Antibody variants against the regulatory protein ArsR

A proline in a short loop marks this site on ArsR, a regulatory protein from the Terrabacteria group. Around it lie strands and helices that mix charged and hydrophobic side chains. All structures and binding outcomes here are computed, and none is measured.

Target, possibly a single domain: MQLTLSTISEPNRFNIIELLKQGPRSVSDLVELLNIGQPQVSRHLRILNEAGLVKVRKNAQQRIYSLEARPFQELDEWLDSFSRLWEERLDNFEDYMSDLNGKES

Starting antibody Fv: VH: EVQLVQSGAEVKKPGSSVKVSCKASGYTFNSYNISWVRQAPGQGLEWMGVIIPKDGYENYAQKFQGRVTITADESTSTAYMELSSLRSEDTAVYYCARGGGLSVYYLGYWGQGTLVTVSS VL: NFMLTQPHSVSESPGKTVTISCTRSSGSIHMHNVQWYQQRPGSAPTTVIYENNKRLSGVPDRFSGSIDSSSNSASLTISGLKTEDEADYYCQSSNFFEVLIVFGGGTKLTVL

This is the structural model for those sequences.
Amino acid sequence: MQLTLSTISEPNRFNIIELLKQGPRSVSDLVELLNIGQPQVSRHLRILNEAGLVKVRKNAQQRIYSLEARPFQELDEWLDSFSRLWEERLDNFEDYMSDLNGKES
Amino acid sequence: EVQLVQSGAEVKKPGSSVKVSCKASGYTFNSYNISWVRQAPGQGLEWMGVIIPKDGYENYAQKFQGRVTITADESTSTAYMELSSLRSEDTAVYYCARGGGLSVYYLGYWGQGTLVTVSS
Amino acid sequence: NFMLTQPHSVSESPGKTVTISCTRSSGSIHMHNVQWYQQRPGSAPTTVIYENNKRLSGVPDRFSGSIDSSSNSASLTISGLKTEDEADYYCQSSNFFEVLIVFGGGTKLTVL
């Protein structure tokens, strides 16, 4: 997960991830959409692939990139852990309030 | 004005194939994906697959894998869906749909539908 | 893969508000976008809501979409119901990791 966060913090790689959330894309499509050179796009895709964030499918003479599920599911679970922490605090507060009301009755 | 105009209704025998066309106009054909969705009589919508014409990328729902082929011809701005080994259960209205934007996951514009009837 | 479950039918009076639910069977609904389509009898579907809560151009603002992560569901809300809103409504979601699109079973809205 720390590798995922550090890898996507780079602006071009972040933008590649955002574009791939819309669907699979070729290298040439990403070059056009990002307005950066093909060597830079290819380098970023290699870094993303080595980090396990993207997968590639050869389609005729094109390389088509899409997202890997696991690292983003892990990131989502990590973010959800903060919600569970807040829910535990809210449950404890509700128990505390219930205890106060019970003593008043 | 974005328009998707589909070929006319067809009657087919079991075991045969059907090829439905979807002619696009009012936009740059290669810039947007085309999905195919069917609807059996009295039933809901069922996604069949998608093509991204620019890249030639195609993907199909598992249920139709091996029976459906989606193609595109940029020169005529036309997408095609071919369904083989037809059965009576394949009787449905077949729709083509274009993405509303760059996303393949939402369908912004729909063709008028093509009724395909499979009967012996 | 996953399923989207909708009620078979809902009804409400003109001028009132109706909410149509859409529950995702597996995978987190908030990880993927939800779309809503309207289909009048004998017609092709038309897009009403895309990306959870965005209205397609020309759709009245009385149509709204929302997501509830705790129930793993989406909702289409139609306020100020008009008789012209009587139609079938389909939710749709995806798995963008596998390029998969799934529709709900559809909900028939009757405006009485």

Numbering is sequential along each chain. Binder residues carry HC or LC, for heavy or light chain, and unprefixed residues are the target's. The baseline is the best design so far.

Round 1 tests HC K to R at position 54, HC S to T at 103 and LC F to G at 97. This variant is predicted to bind far more weakly than the start. It has no reliable pose. Glycine removes the ring that lay against L67, E68, A69 and F72, a plausible cause, though the other changes may contribute.

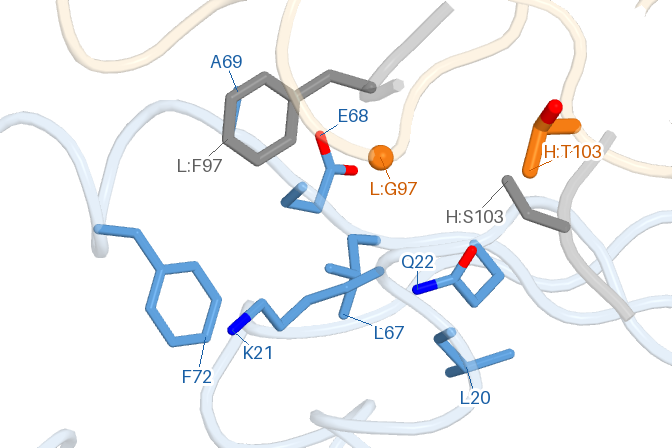
LC F97G and HC S103T near Q22, L67 and F72, with old side chains gray, new ones orange and target residues blue. Dashes in these pictures mark polar contacts in a single prediction; a bond that most other predictions lack is treated as absent in the text.

In round 2, HC N to S at position 33 with LC N to D at 95 improves predicted binding, and both are carried forward. Neither position holds a steady target contact before or after, and HC S103 eases off Q22, so the contacts don't explain the gain.

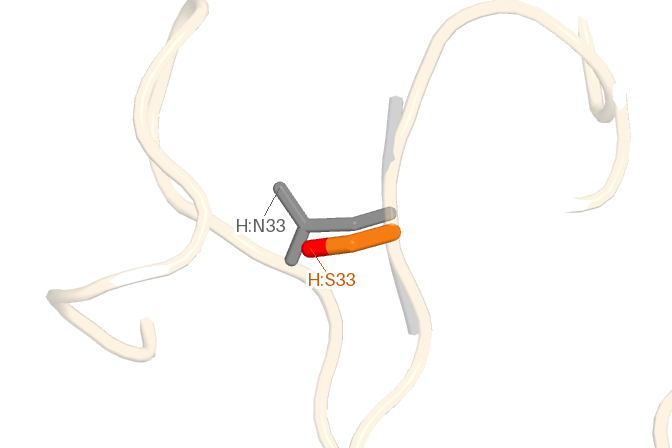
HC N33S, with no target residue close enough to draw.

Round 3, HC Y to M at position 105 with LC E to D at 98, leaves the modelled hold far looser than the baseline's. Either acid pairs with K55. Methionine keeps Q22 but misses G23, while HC I52 leaves P24 and HC L102 loses its backbone hydrogen bond to R25. The target's loop seems less well seated.

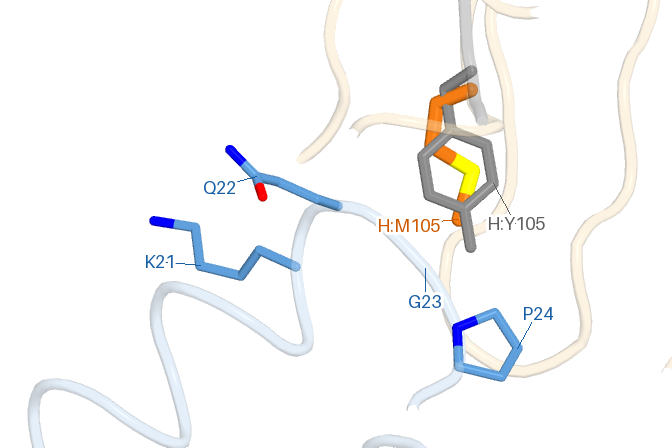
HC Y105M beside Q22, G23 and P24.

Round 4 tests LC M to H at position 31. This variant is expected to bind about as strongly as the baseline, which stays. Methionine touches F72, Q73 and D76, whereas histidine concentrates on D76, gaining a hydrogen bond there as LC H30 loses its own. It looks like an even trade.

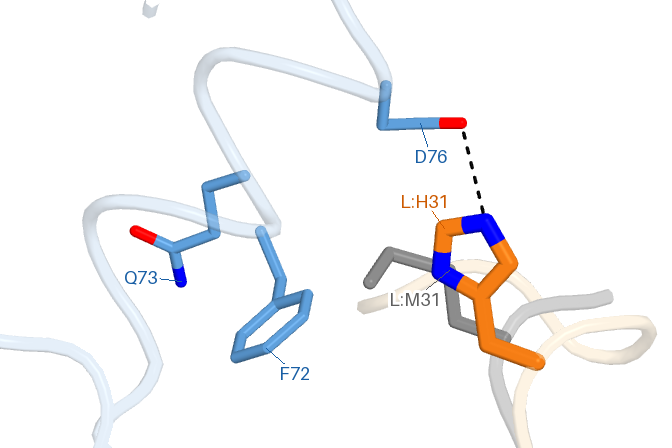
LC M31H with F72, Q73 and D76.

In round 5, HC D to Y at position 55 with LC F to Q at 97 is a step backward in predicted binding. Tyrosine swaps a hydrogen bond to S26 for one to D29, and HC K54 loses its salt bridge to E32. Glutamine bonds to E68 but gives up L67 and F72. The new polar contacts apparently cannot cover these losses.

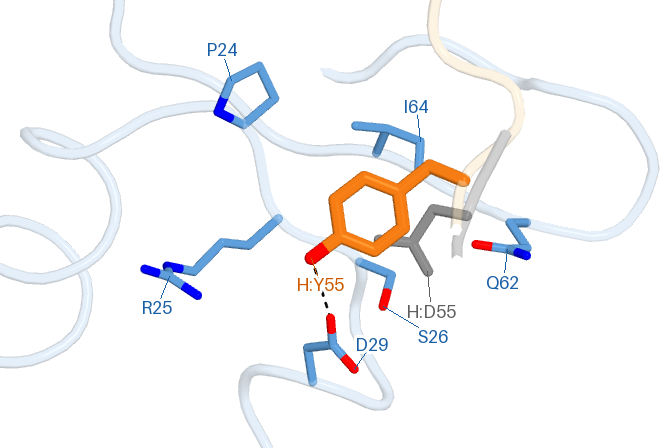
HC D55Y among R25, S26, D29 and I64.

Round 6, HC Y to T at position 57, HC L to K at 102 and LC F to M at 97, leaves the computed hold far looser. No trustworthy pose emerges. Losing aromatic rings from both the P24 and F72 patches could account for that, but no change is isolated.

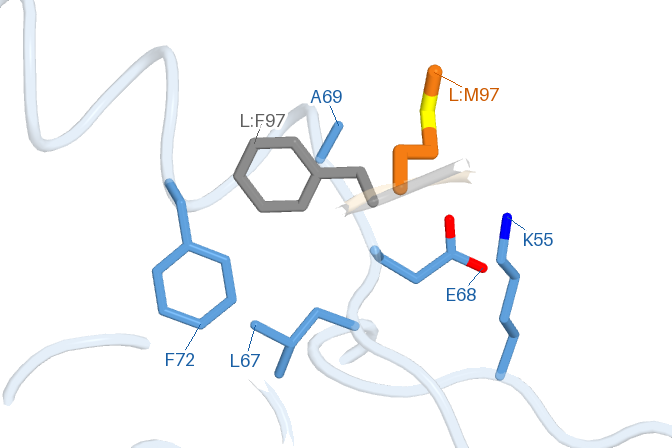
LC F97M near L67, A69 and F72.

Round 7 tests HC Y to I at position 57. Predicted binding is weaker than the baseline's. Isoleucine still meets P24 and I64 but no longer R57, suggesting that a broad, flat ring is needed to lie along the arginine as well.

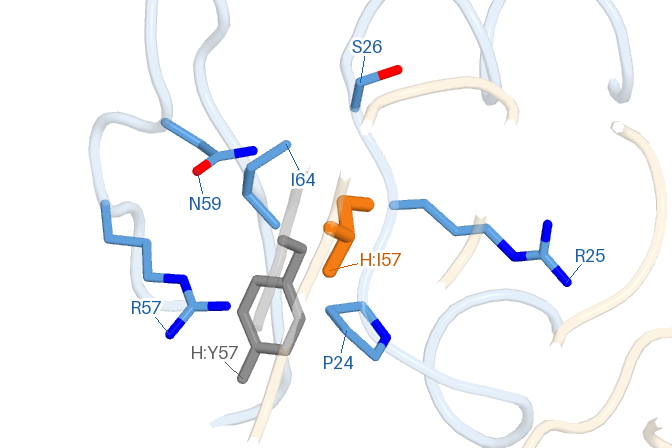
HC Y57I with P24, R57 and I64.

In round 8, HC S to Q at position 103 with LC F to Y at 97 is neither a gain nor a loss in predicted binding, and neither is kept. Glutamine rests on Q22, which serine only grazed, and tyrosine preserves the phenylalanine's contacts, although LC M31 slips off F72. Either ring appears to fit.

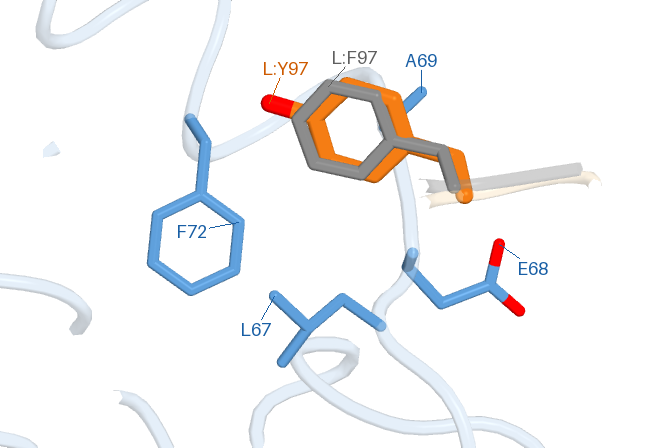
LC F97Y against L67, E68, A69 and F72.

Round 9, HC G to H at position 56, LC M to N at 31 and LC E to Y at 98, tightens the modelled hold and becomes the baseline. Histidine keeps the backbone bond to the target's N59. Tyrosine trades the K55 salt bridge for packing on A69, while asparagine gives up F72 and Q73 and only brushes D76. Elsewhere, HC N59 gains a hydrogen bond to R57 and HC S103 settles on Q22. No single change can take the credit.

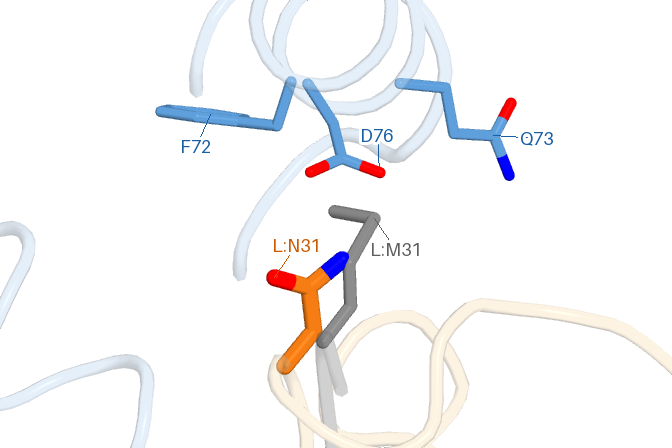
LC M31N beside F72, Q73 and D76.

Round 10 tests LC H to V at position 30 and LC F to R at 96. This variant is predicted to bind far more weakly than the baseline. It cannot be placed reliably. The histidine hardly reached D76, but the phenylalanine lay against K21 and L67, so a positive charge beside that lysine and leucine is the likelier problem.

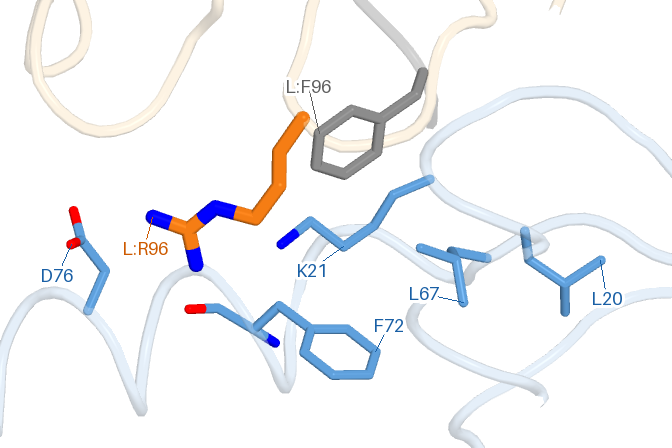
LC F96R, laid onto the earlier design's pose, near K21 and L67.

In round 11, HC K to Q at position 54 sets predicted binding back. Salt bridges to D29 and E32 give way to a hydrogen bond to D29, while the backbone bond to Q62 survives. This acidic helix face seems to prefer a full positive charge to a neutral amide.

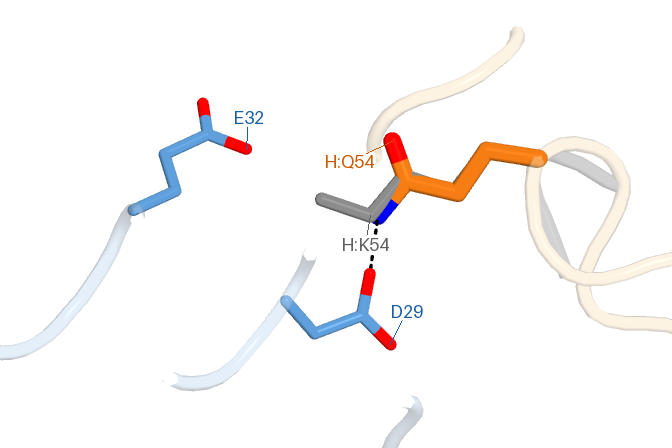
HC K54Q facing D29 and E32.

Round 12, LC F to Y at position 96 with LC V to L at 99, loosens the computed hold. The ring stays on K21 and L67, and leucine replaces valine on P24. HC N59 loses its bond to R57, perhaps through a small shift, but the local contacts offer no explanation.

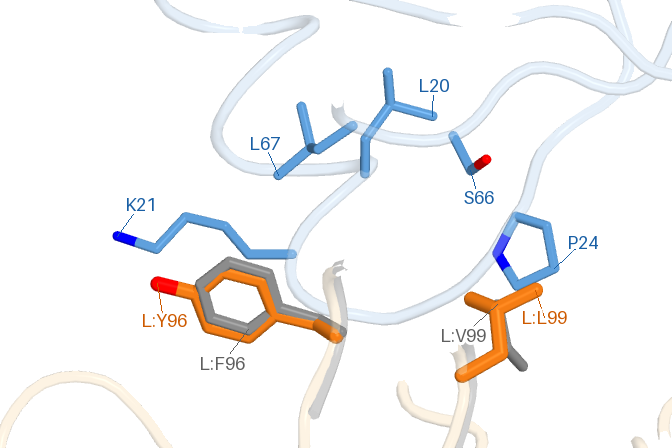
LC F96Y and LC V99L with K21, P24 and L67.

Round 13 tests HC K to P at position 54, HC Y to D at 57 and HC S to Q at 103. Binding is expected to be far weaker than the baseline's. The pose is unresolved, but the changes remove the charge facing D29 and E32 and the ring spanning P24, R57 and I64. Each of those losses was costly alone.

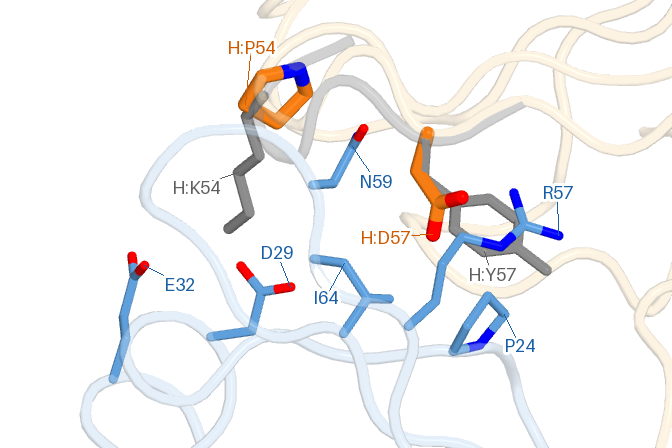
HC Y57D and HC K54P, laid onto the earlier design's pose, near P24, D29, E32 and R57.

In round 14, HC Y to F at position 57 leaves predicted binding about level, and the baseline stands. Phenylalanine covers P24, R57 and I64 just as tyrosine does. Together with round 7, this suggests that the ring matters and the hydroxyl adds little.

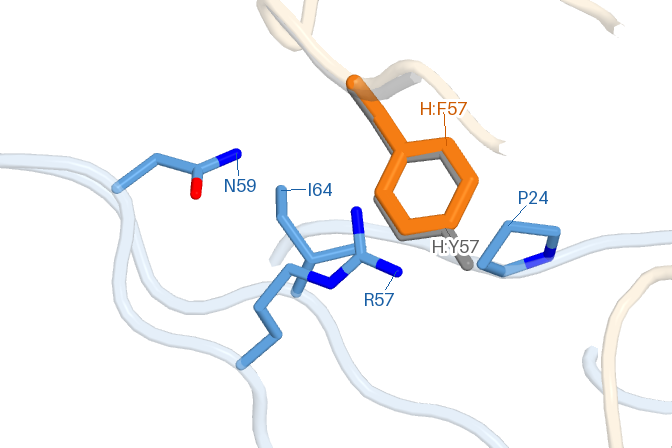
HC Y57F against P24, R57 and I64.

Round 15, HC E to R at position 58, leaves the modelled hold looser. The backbone bond to R57 persists, but neighboring HC N59 loses its bond to that residue. Repulsion between the arginines is a reasonable guess.

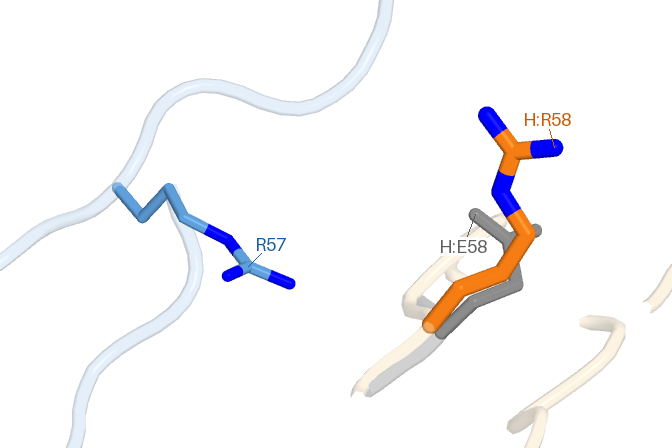
HC E58R beside the target's R57.

Round 16 tests LC N to M at position 31. This variant is predicted to bind more strongly and becomes the baseline. Where asparagine skimmed D76, the longer, nonpolar methionine lies against both F72 and D76, apparently outweighing lost HC contacts with L33 and Q22. Round 9 therefore probably gained despite its asparagine.

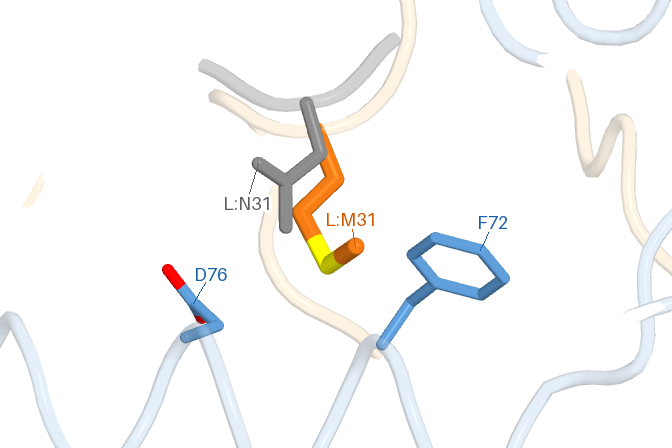
LC N31M with F72 and D76.

In round 17, HC D to T at position 55 is a step backward in computed binding. Threonine keeps I64, removes a like charge near D29 and adds a backbone bond to the target's N59. However, the hydrogen bond to S26 goes, as does the backbone bond from HC K54 to Q62. Tyrosine also lost the S26 bond, which may be worth the charge penalty.

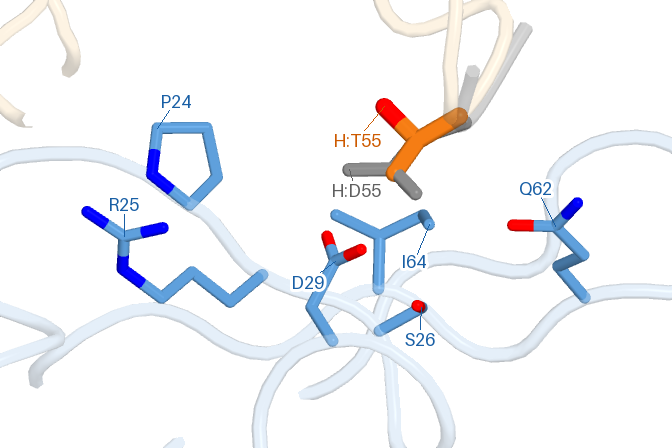
HC D55T among S26, D29, Q62 and I64.

The best design comes from round 16 and is predicted to bind far better than the start, with a confidently modelled interface. It carries HC S33, HC H56, LC D95 and LC Y98, with LC M31 restored.

Final design: VH: EVQLVQSGAEVKKPGSSVKVSCKASGYTFNSYSISWVRQAPGQGLEWMGVIIPKDHYENYAQKFQGRVTITADESTSTAYMELSSLRSEDTAVYYCARGGGLSVYYLGYWGQGTLVTVSS VL: NFMLTQPHSVSESPGKTVTISCTRSSGSIHMHNVQWYQQRPGSAPTTVIYENNKRLSGVPDRFSGSIDSSSNSASLTISGLKTEDEADYYCQSSDFFYVLIVFGGGTKLTVL

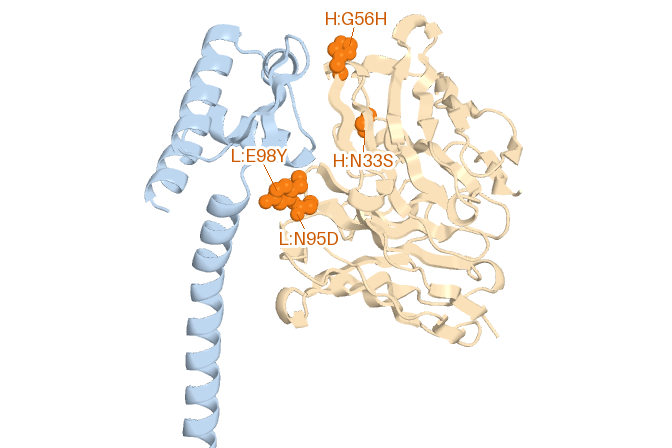
The whole final complex, target pale blue and binder pale orange, with side chains that differ from the start as orange spheres.

The predictions favor a binder that encloses the P24 loop and grips the surfaces on either side. On the heavy chain, that means lysine at 54 for D29 and E32, aspartate at 55 for S26, tyrosine or phenylalanine at 57, and glutamate over arginine at 58. On the light chain, methionine at 31 suits F72 and D76 better than asparagine, with histidine about level where tried. Evidence from combined changes, which is less certain, supports HC Y105 on the loop, LC F96 on K21 and L67, LC V99 on P24 and an aromatic ring at LC 97. Avoid stripping these rings, putting charges in their place or neutralizing HC K54.